# A minibinder on the aromatic face of a DUF1249 protein

A phenylalanine on one of the target's helices lay at the heart of this site, with more aromatic rings nearby and charged residues around them. The target was a DUF1249 domain-containing protein from a Xanthomonadales bacterium, and the binder was a helical, 90-residue miniprotein. All structures and binding effects were computed, not measured.

Target: MITNPVKNKIRKSEIVNPKCLTLRHENNFVMLQLLLPNHFKTGEKYISTAKNRPRLVMKIINCYKYTTEIIMNYEFDSQSSEEINIKIYHDAQLAEIVYCTDVQKFIRLLGPKVCPQIHKKTRTTLNTFLQKWLNFLLAKGYSGHLWQLIS

Starting binder: LVSIAFILGVPQYRLVEALIKKYNLDINNPKDVERLKKEAKKKFDLFFDEDEFFDDEDDEEDRKFFVKFVKKHFGKDKIVRVFLKIFYGV

Predicted complex (target, then binder):
């Protein structure tokens, strides 16, 4: 474990421990189970109905026996956001962001200068974002009972 | 390199762009820029708690790097400059 004593504010889970990344993925799974509709099928599209909250759009891309893939968007005044692709591993009870379209374009601009450690930090950063975002959404009253099927 | 600032910067920029179109704002008019700032921050806070996302000192360094990177590569774009002024104070 590498710690900078002067900083003491570097999150240890980001630097040294694959187990801590797994715990983040486990927490994201639990929060997604609270946020997602109780029942859904491949191809369904939902819009959130939480009162006085901005609308989220969710697309169920694939439901397989052990995995589910979804895309989520948030809308700012009828303009949809970047698509956030999330994969759920039901048997392992893990969830993670697979990609965000614009973040992937940025990584490609970095090109061959990007080392493996940068890819690992990018993945950790994306899943830290997911953890904070899901926690925020649940705290604001989004839930699995507050979706409307729209296709 | 890729940080929370980059992840949030995309929706921040897209929100600024959308509000300019929605209200037909002139970004050369200081009154319109001030309205844009108020509306953009209010609407962004509905989806994201910035205090929650930027909660340690490493995040502040990441914000500074993001601003420097965006200025270097996209600084000629006026909407980009307004976006940075609104959300990053620069």

That central residue was the target's Phe129. Below, mutated residues belong to the binder, and their contact partners to the target. Each mutant was built from the running best and compared with it, beginning with the starting design.

## Helices 1 and 2 and their adjoining loops

The first mutant combined F6M and F47V. Phe6, in helix 1, rested against Phe106, while Phe47, in helix 2, touched Pro54, Leu56, Tyr74, Glu75 and Phe76. The predicted effect was strongly negative, and no reliable binding pose emerged. A short, branched valine may have been unable to span the target's patch, though the loss of the Phe6 ring could also have mattered.

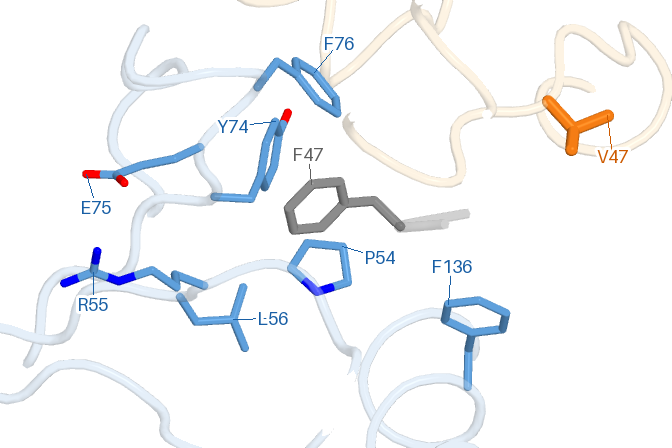
F47V overlaid on the earlier pose near target Pro54, Tyr74 and Phe76, with the old side chain gray, the new one orange and target residues blue. Only one of the repeated predictions is pictured each time, with dashes for its possible hydrogen bonds; the text goes by what most predictions agree on, which may be fewer bonds.

K22R and D45E came next. Lys22, in helix 1, formed a salt bridge with Asp77, and Asp45, in helix 2, only grazed Phe136. Predicted affinity was essentially unchanged, so the starting design was kept. Arg22 preserved the bridge and Glu45 remained peripheral, as suited swaps that conserved charge.

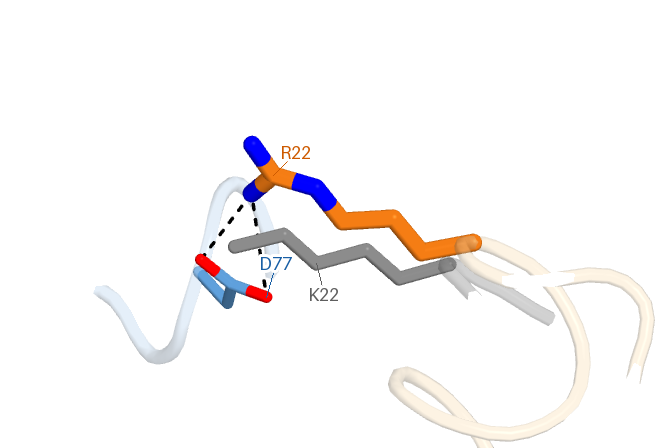
K22R beside target Asp77.

L46S and F47T altered neighbors in helix 2. Leu46 lay against Pro54 and made a backbone hydrogen bond to Arg53, next to the patch covered by Phe47. The pair was predicted to weaken binding greatly. The model could not place this mutant with confidence, perhaps because two small polar side chains left a hydrophobic surface uncovered.

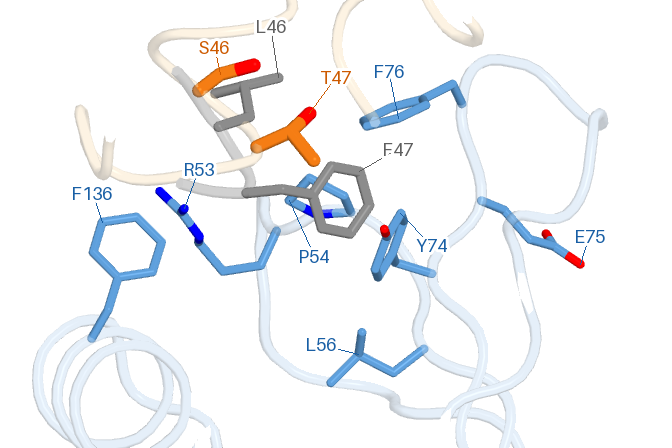
L46S and F47T overlaid on the earlier pose near target Arg53, Pro54, Tyr74 and Phe76.

V2L and L19Y changed an N-terminal valine that contacted Thr122 and a helix 1 leucine that brushed Asp77. By the score this mutant was about level, and it was not adopted. Leu2 also reached Thr125 and Tyr19 hydrogen-bonded to Asp77, but binder Ile4 lost Thr125. The added contacts brought no clear net gain.

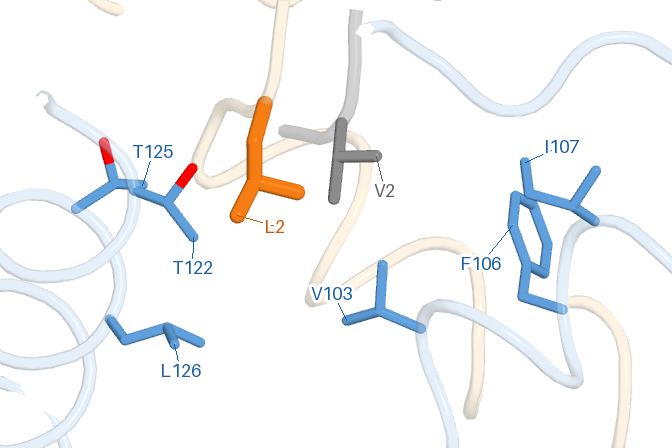
V2L among target Phe106, Ile107, Thr122 and Thr125.

F6K and D55L replaced the ring on Phe106 and a loop aspartate that paired with Lys132. This mutant was expected to be a much weaker binder, and its pose was uncertain. It put a charge against an aromatic surface and removed a salt bridge, either of which could have been costly.

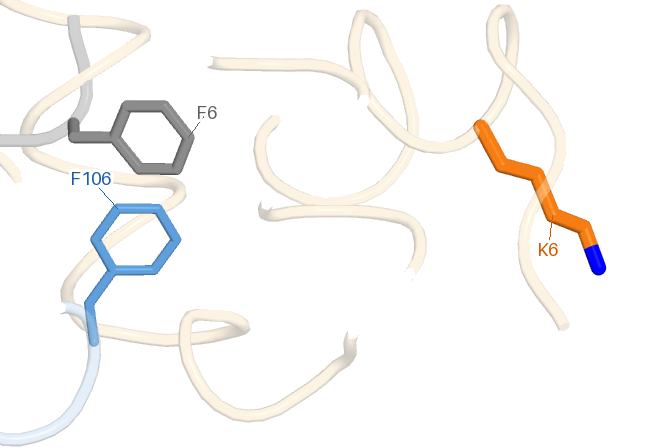
F6K overlaid on the earlier pose beside target Phe106.

## The loop after helix 2 and its neighbors

L46I and F53Y changed the leucine on Pro54 and a loop phenylalanine nestled against Phe129, Lys132 and Trp133. Predicted affinity decreased, and no dependable pose was found. The added hydroxyl may have fitted poorly among the target's rings, or isoleucine, which branches close to the backbone, may have disturbed helix 2.

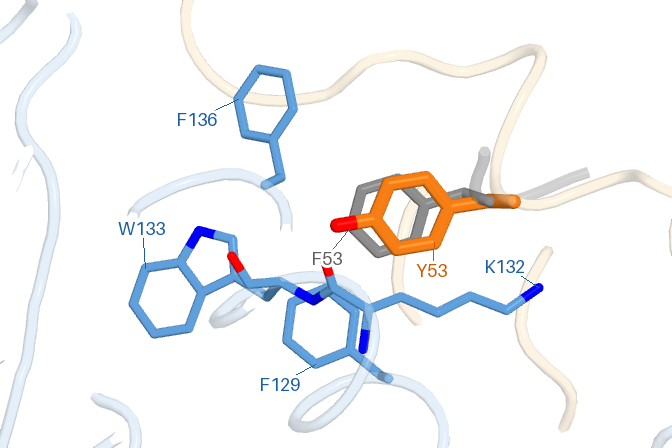
F53Y beside target Phe129, Lys132, Trp133 and Phe136.

F47V was then paired with E52W. Phe47 covered the patch around Tyr74, and Glu52, in the loop, made a backbone hydrogen bond to Lys132. The mutant was inferior by the score and could not be positioned reliably. Suspicion fell on Val47, now present in two unfavorable mutants, leaving the effect of tryptophan unclear.

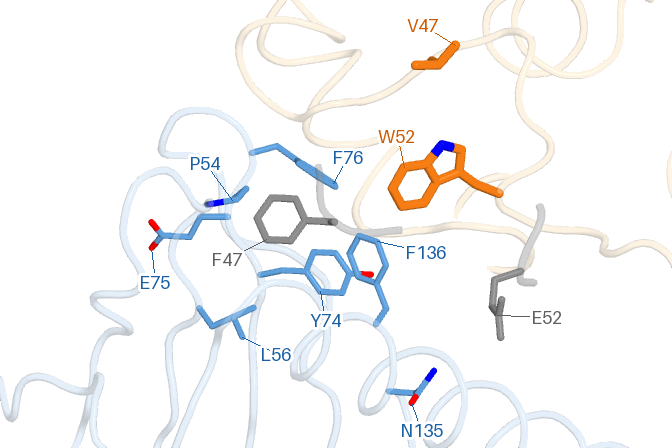
F47V and E52W overlaid on the earlier pose near target Tyr74, Phe76, Asn135 and Phe136.

V2Q, I4E and E52P were introduced together. Val2 had touched Thr122, Ile4 had leaned on Thr125 and Phe129, and Glu52 had its backbone bond to Lys132. Predicted affinity fell sharply, with no trustworthy pose. Polar replacements probably suited the hydrophobic face poorly, and proline may also have constrained the loop.

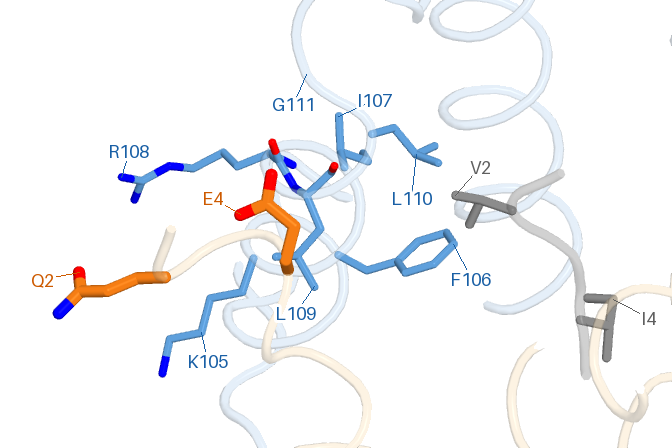
V2Q and I4E overlaid on the earlier pose, with target Phe106, Ile107, Leu109 and Leu110 drawn.

F48Y and E52Y put two tyrosines in the loop. Phe48 sat against Tyr74, Phe129 and Trp133, while Glu52 offered its bond to Lys132. The predicted effect was strongly positive, and this mutant became the running best. Tyr48 kept the same partners, Tyr52 lay across Phe136, Ala139 and Lys140, and binder Phe53 gained Phe136. Binder Pro11 lost Tyr74 and Phe76. Wider aromatic coverage of the target's helix was a plausible cause, although neither mutation was tested alone.

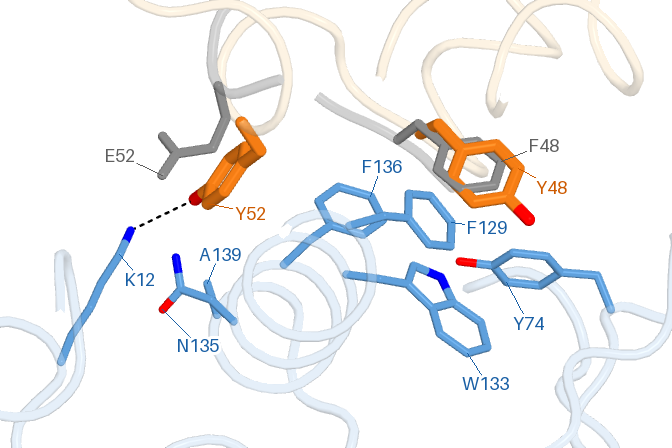
F48Y and E52Y with target Tyr74, Phe129, Trp133, Phe136 and Ala139.

## Helix 1 facing the target's aspartates

R14D and K22G changed two helix 1 residues that formed salt bridges, Arg14 with Asp102 and Lys22 with Asp77. The result was expected to be a far weaker binder, and the model settled on no convincing pose. Asp14 would probably have repelled Asp102, while glycine removed the other bridge and may have loosened the helix.

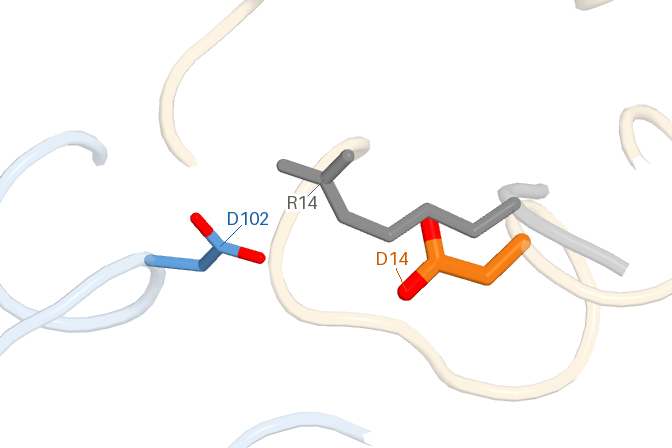
R14D overlaid on the earlier pose beside target Asp102.

In the mutant carrying R14K and D49G, the residues replaced were the arginine that bridged Asp102, close to the like-charged Lys105, and a loop aspartate resting on Phe136. These mutations were predicted to weaken binding. Lys14 kept the bridge, but Gly49 scarcely reached Phe136, and binder Phe53 lost that contact too. Poorer loop packing seemed the likelier cause, though lysine could not be cleared.

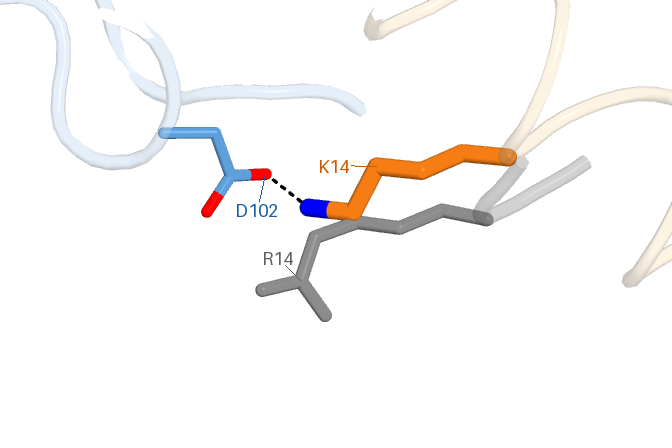
R14K beside target Asp102.

## Contacts along the target's helices and strands

V2I, D45E and F47M formed the next mutant. Val2 now contacted Phe106 and Thr122, Asp45 skimmed Phe136, and Phe47 covered Pro54, Tyr74 and Phe76. Predicted affinity increased, and all three mutations entered the running best. In a shifted pose, Ile2 touched Ile107, Leu110 and Thr122, keeping a backbone hydrogen bond to Thr125. Met47 retained the partners of the ring, suggesting that this position needed hydrophobic reach more than aromaticity. Glu45 stayed marginal, so the other two mutations were likelier contributors.

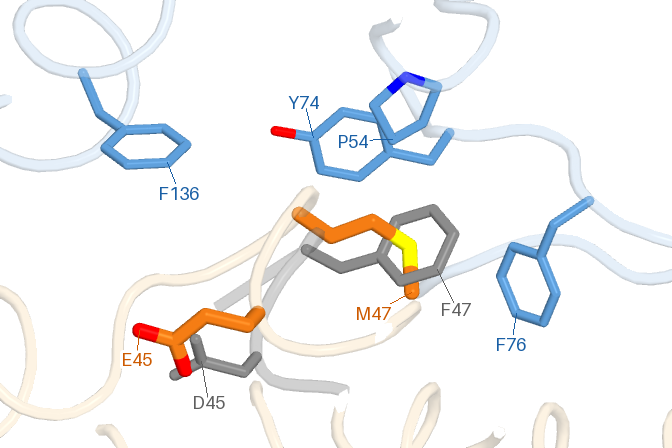
F47M and D45E near target Pro54, Tyr74, Phe76 and Phe136.

P11F and F69L changed a helix 1 proline that touched Ser81 and a helix 3 phenylalanine lying on Phe106, Leu109 and Leu110. The mutant was superior by the score and took over as the running best. The pose moved again, with Phe11 reaching Glu82, Cys100, Val103 and Phe129, while Leu69 kept only Leu110. The new ring probably filled space that proline had left open, and removing proline may have steadied the helix, but the separate effects were unresolved.

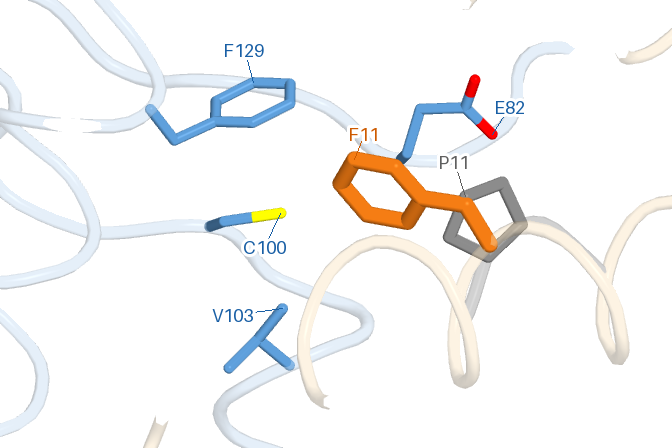
P11F among target Glu82, Cys100, Val103 and Phe129, with the old binder overlaid on the new pose.

L15M and D49T replaced the helix 1 leucine on Phe76 and the loop aspartate on Phe136. The predicted effect was neutral, and neither was carried forward. Both new residues held the same contacts, which suggested that position 49 needed some side chain but no particular charge.

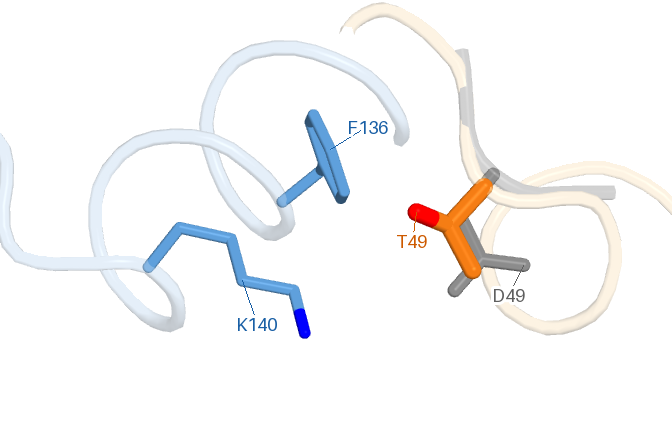
D49T beside target Phe136 and Lys140.

K21E and L46M changed a helix 1 lysine with no stable target contact and the leucine on Pro54. Predicted affinity hardly moved, leaving the running best in place. Glu21 just brushed Ser78, and Met46 preserved both the Pro54 contact and the backbone bond to Arg53. Methionine apparently served as well as leucine here.

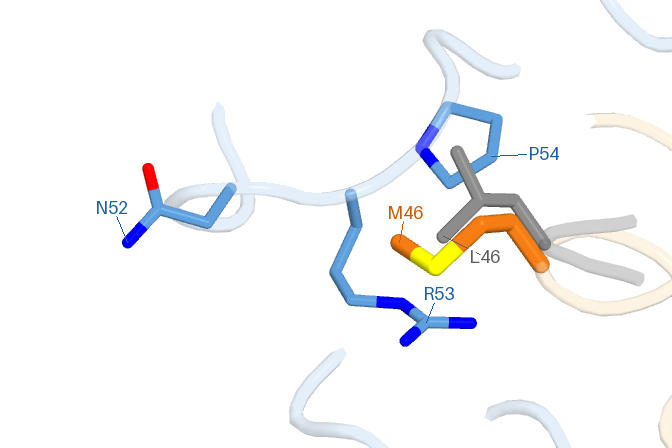
L46M beside target Asn52, Arg53 and Pro54.

## The whole interface

The best design overall was the one that gained P11F and F69L, on top of F48Y, E52Y, V2I, D45E and F47M. It was expected to be a much stronger binder than the starting design, and its interface was modelled with confidence.

Final binder: LISIAFILGVFQYRLVEALIKKYNLDINNPKDVERLKKEAKKKFELMYDEDYFFDDEDDEEDRKFFVKLVKKHFGKDKIVRVFLKIFYGV

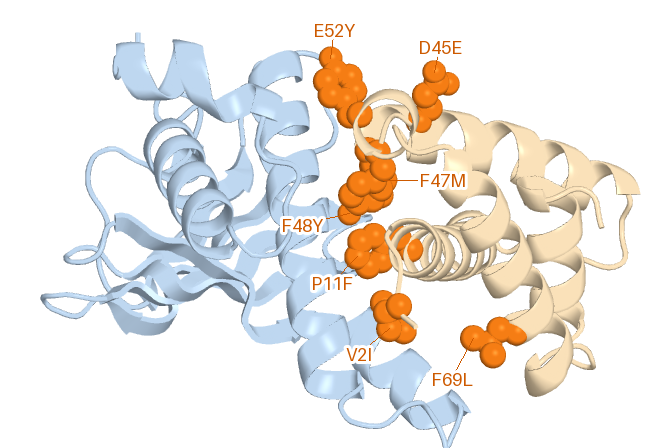
The final complex, with the target pale blue, the binder pale orange and the side chains that differ from the start as orange spheres.

The predictions favored broad hydrophobic coverage of the target's aromatic face. Binder Ile4, Ile7, Leu8, Phe11, Tyr48 and Phe53 surrounded target Phe129, with Tyr48 also hydrogen-bonding to target Glu82 and Tyr52 extending over target Phe136. Binder Ile2, Phe6 and helix 3 covered the target surface from Phe106 to Leu110. Around target Pro54 and Tyr74, the favored choices were leucine or methionine at binder position 46 and phenylalanine or methionine at 47.

At the edges, the predictions favored positive side chains at binder positions 14 and 22, opposite target Asp102 and Asp77, and a negative one at 55, opposite target Lys132. They argued against serine or isoleucine at 46, valine or threonine at 47, methionine at 6, polar or charged residues at 2, 4 and 6, tyrosine at 53, an acid at 14, and glycine at 22 or 49. Because every mutant carried more than one mutation, these preferences remained inferences from combinations.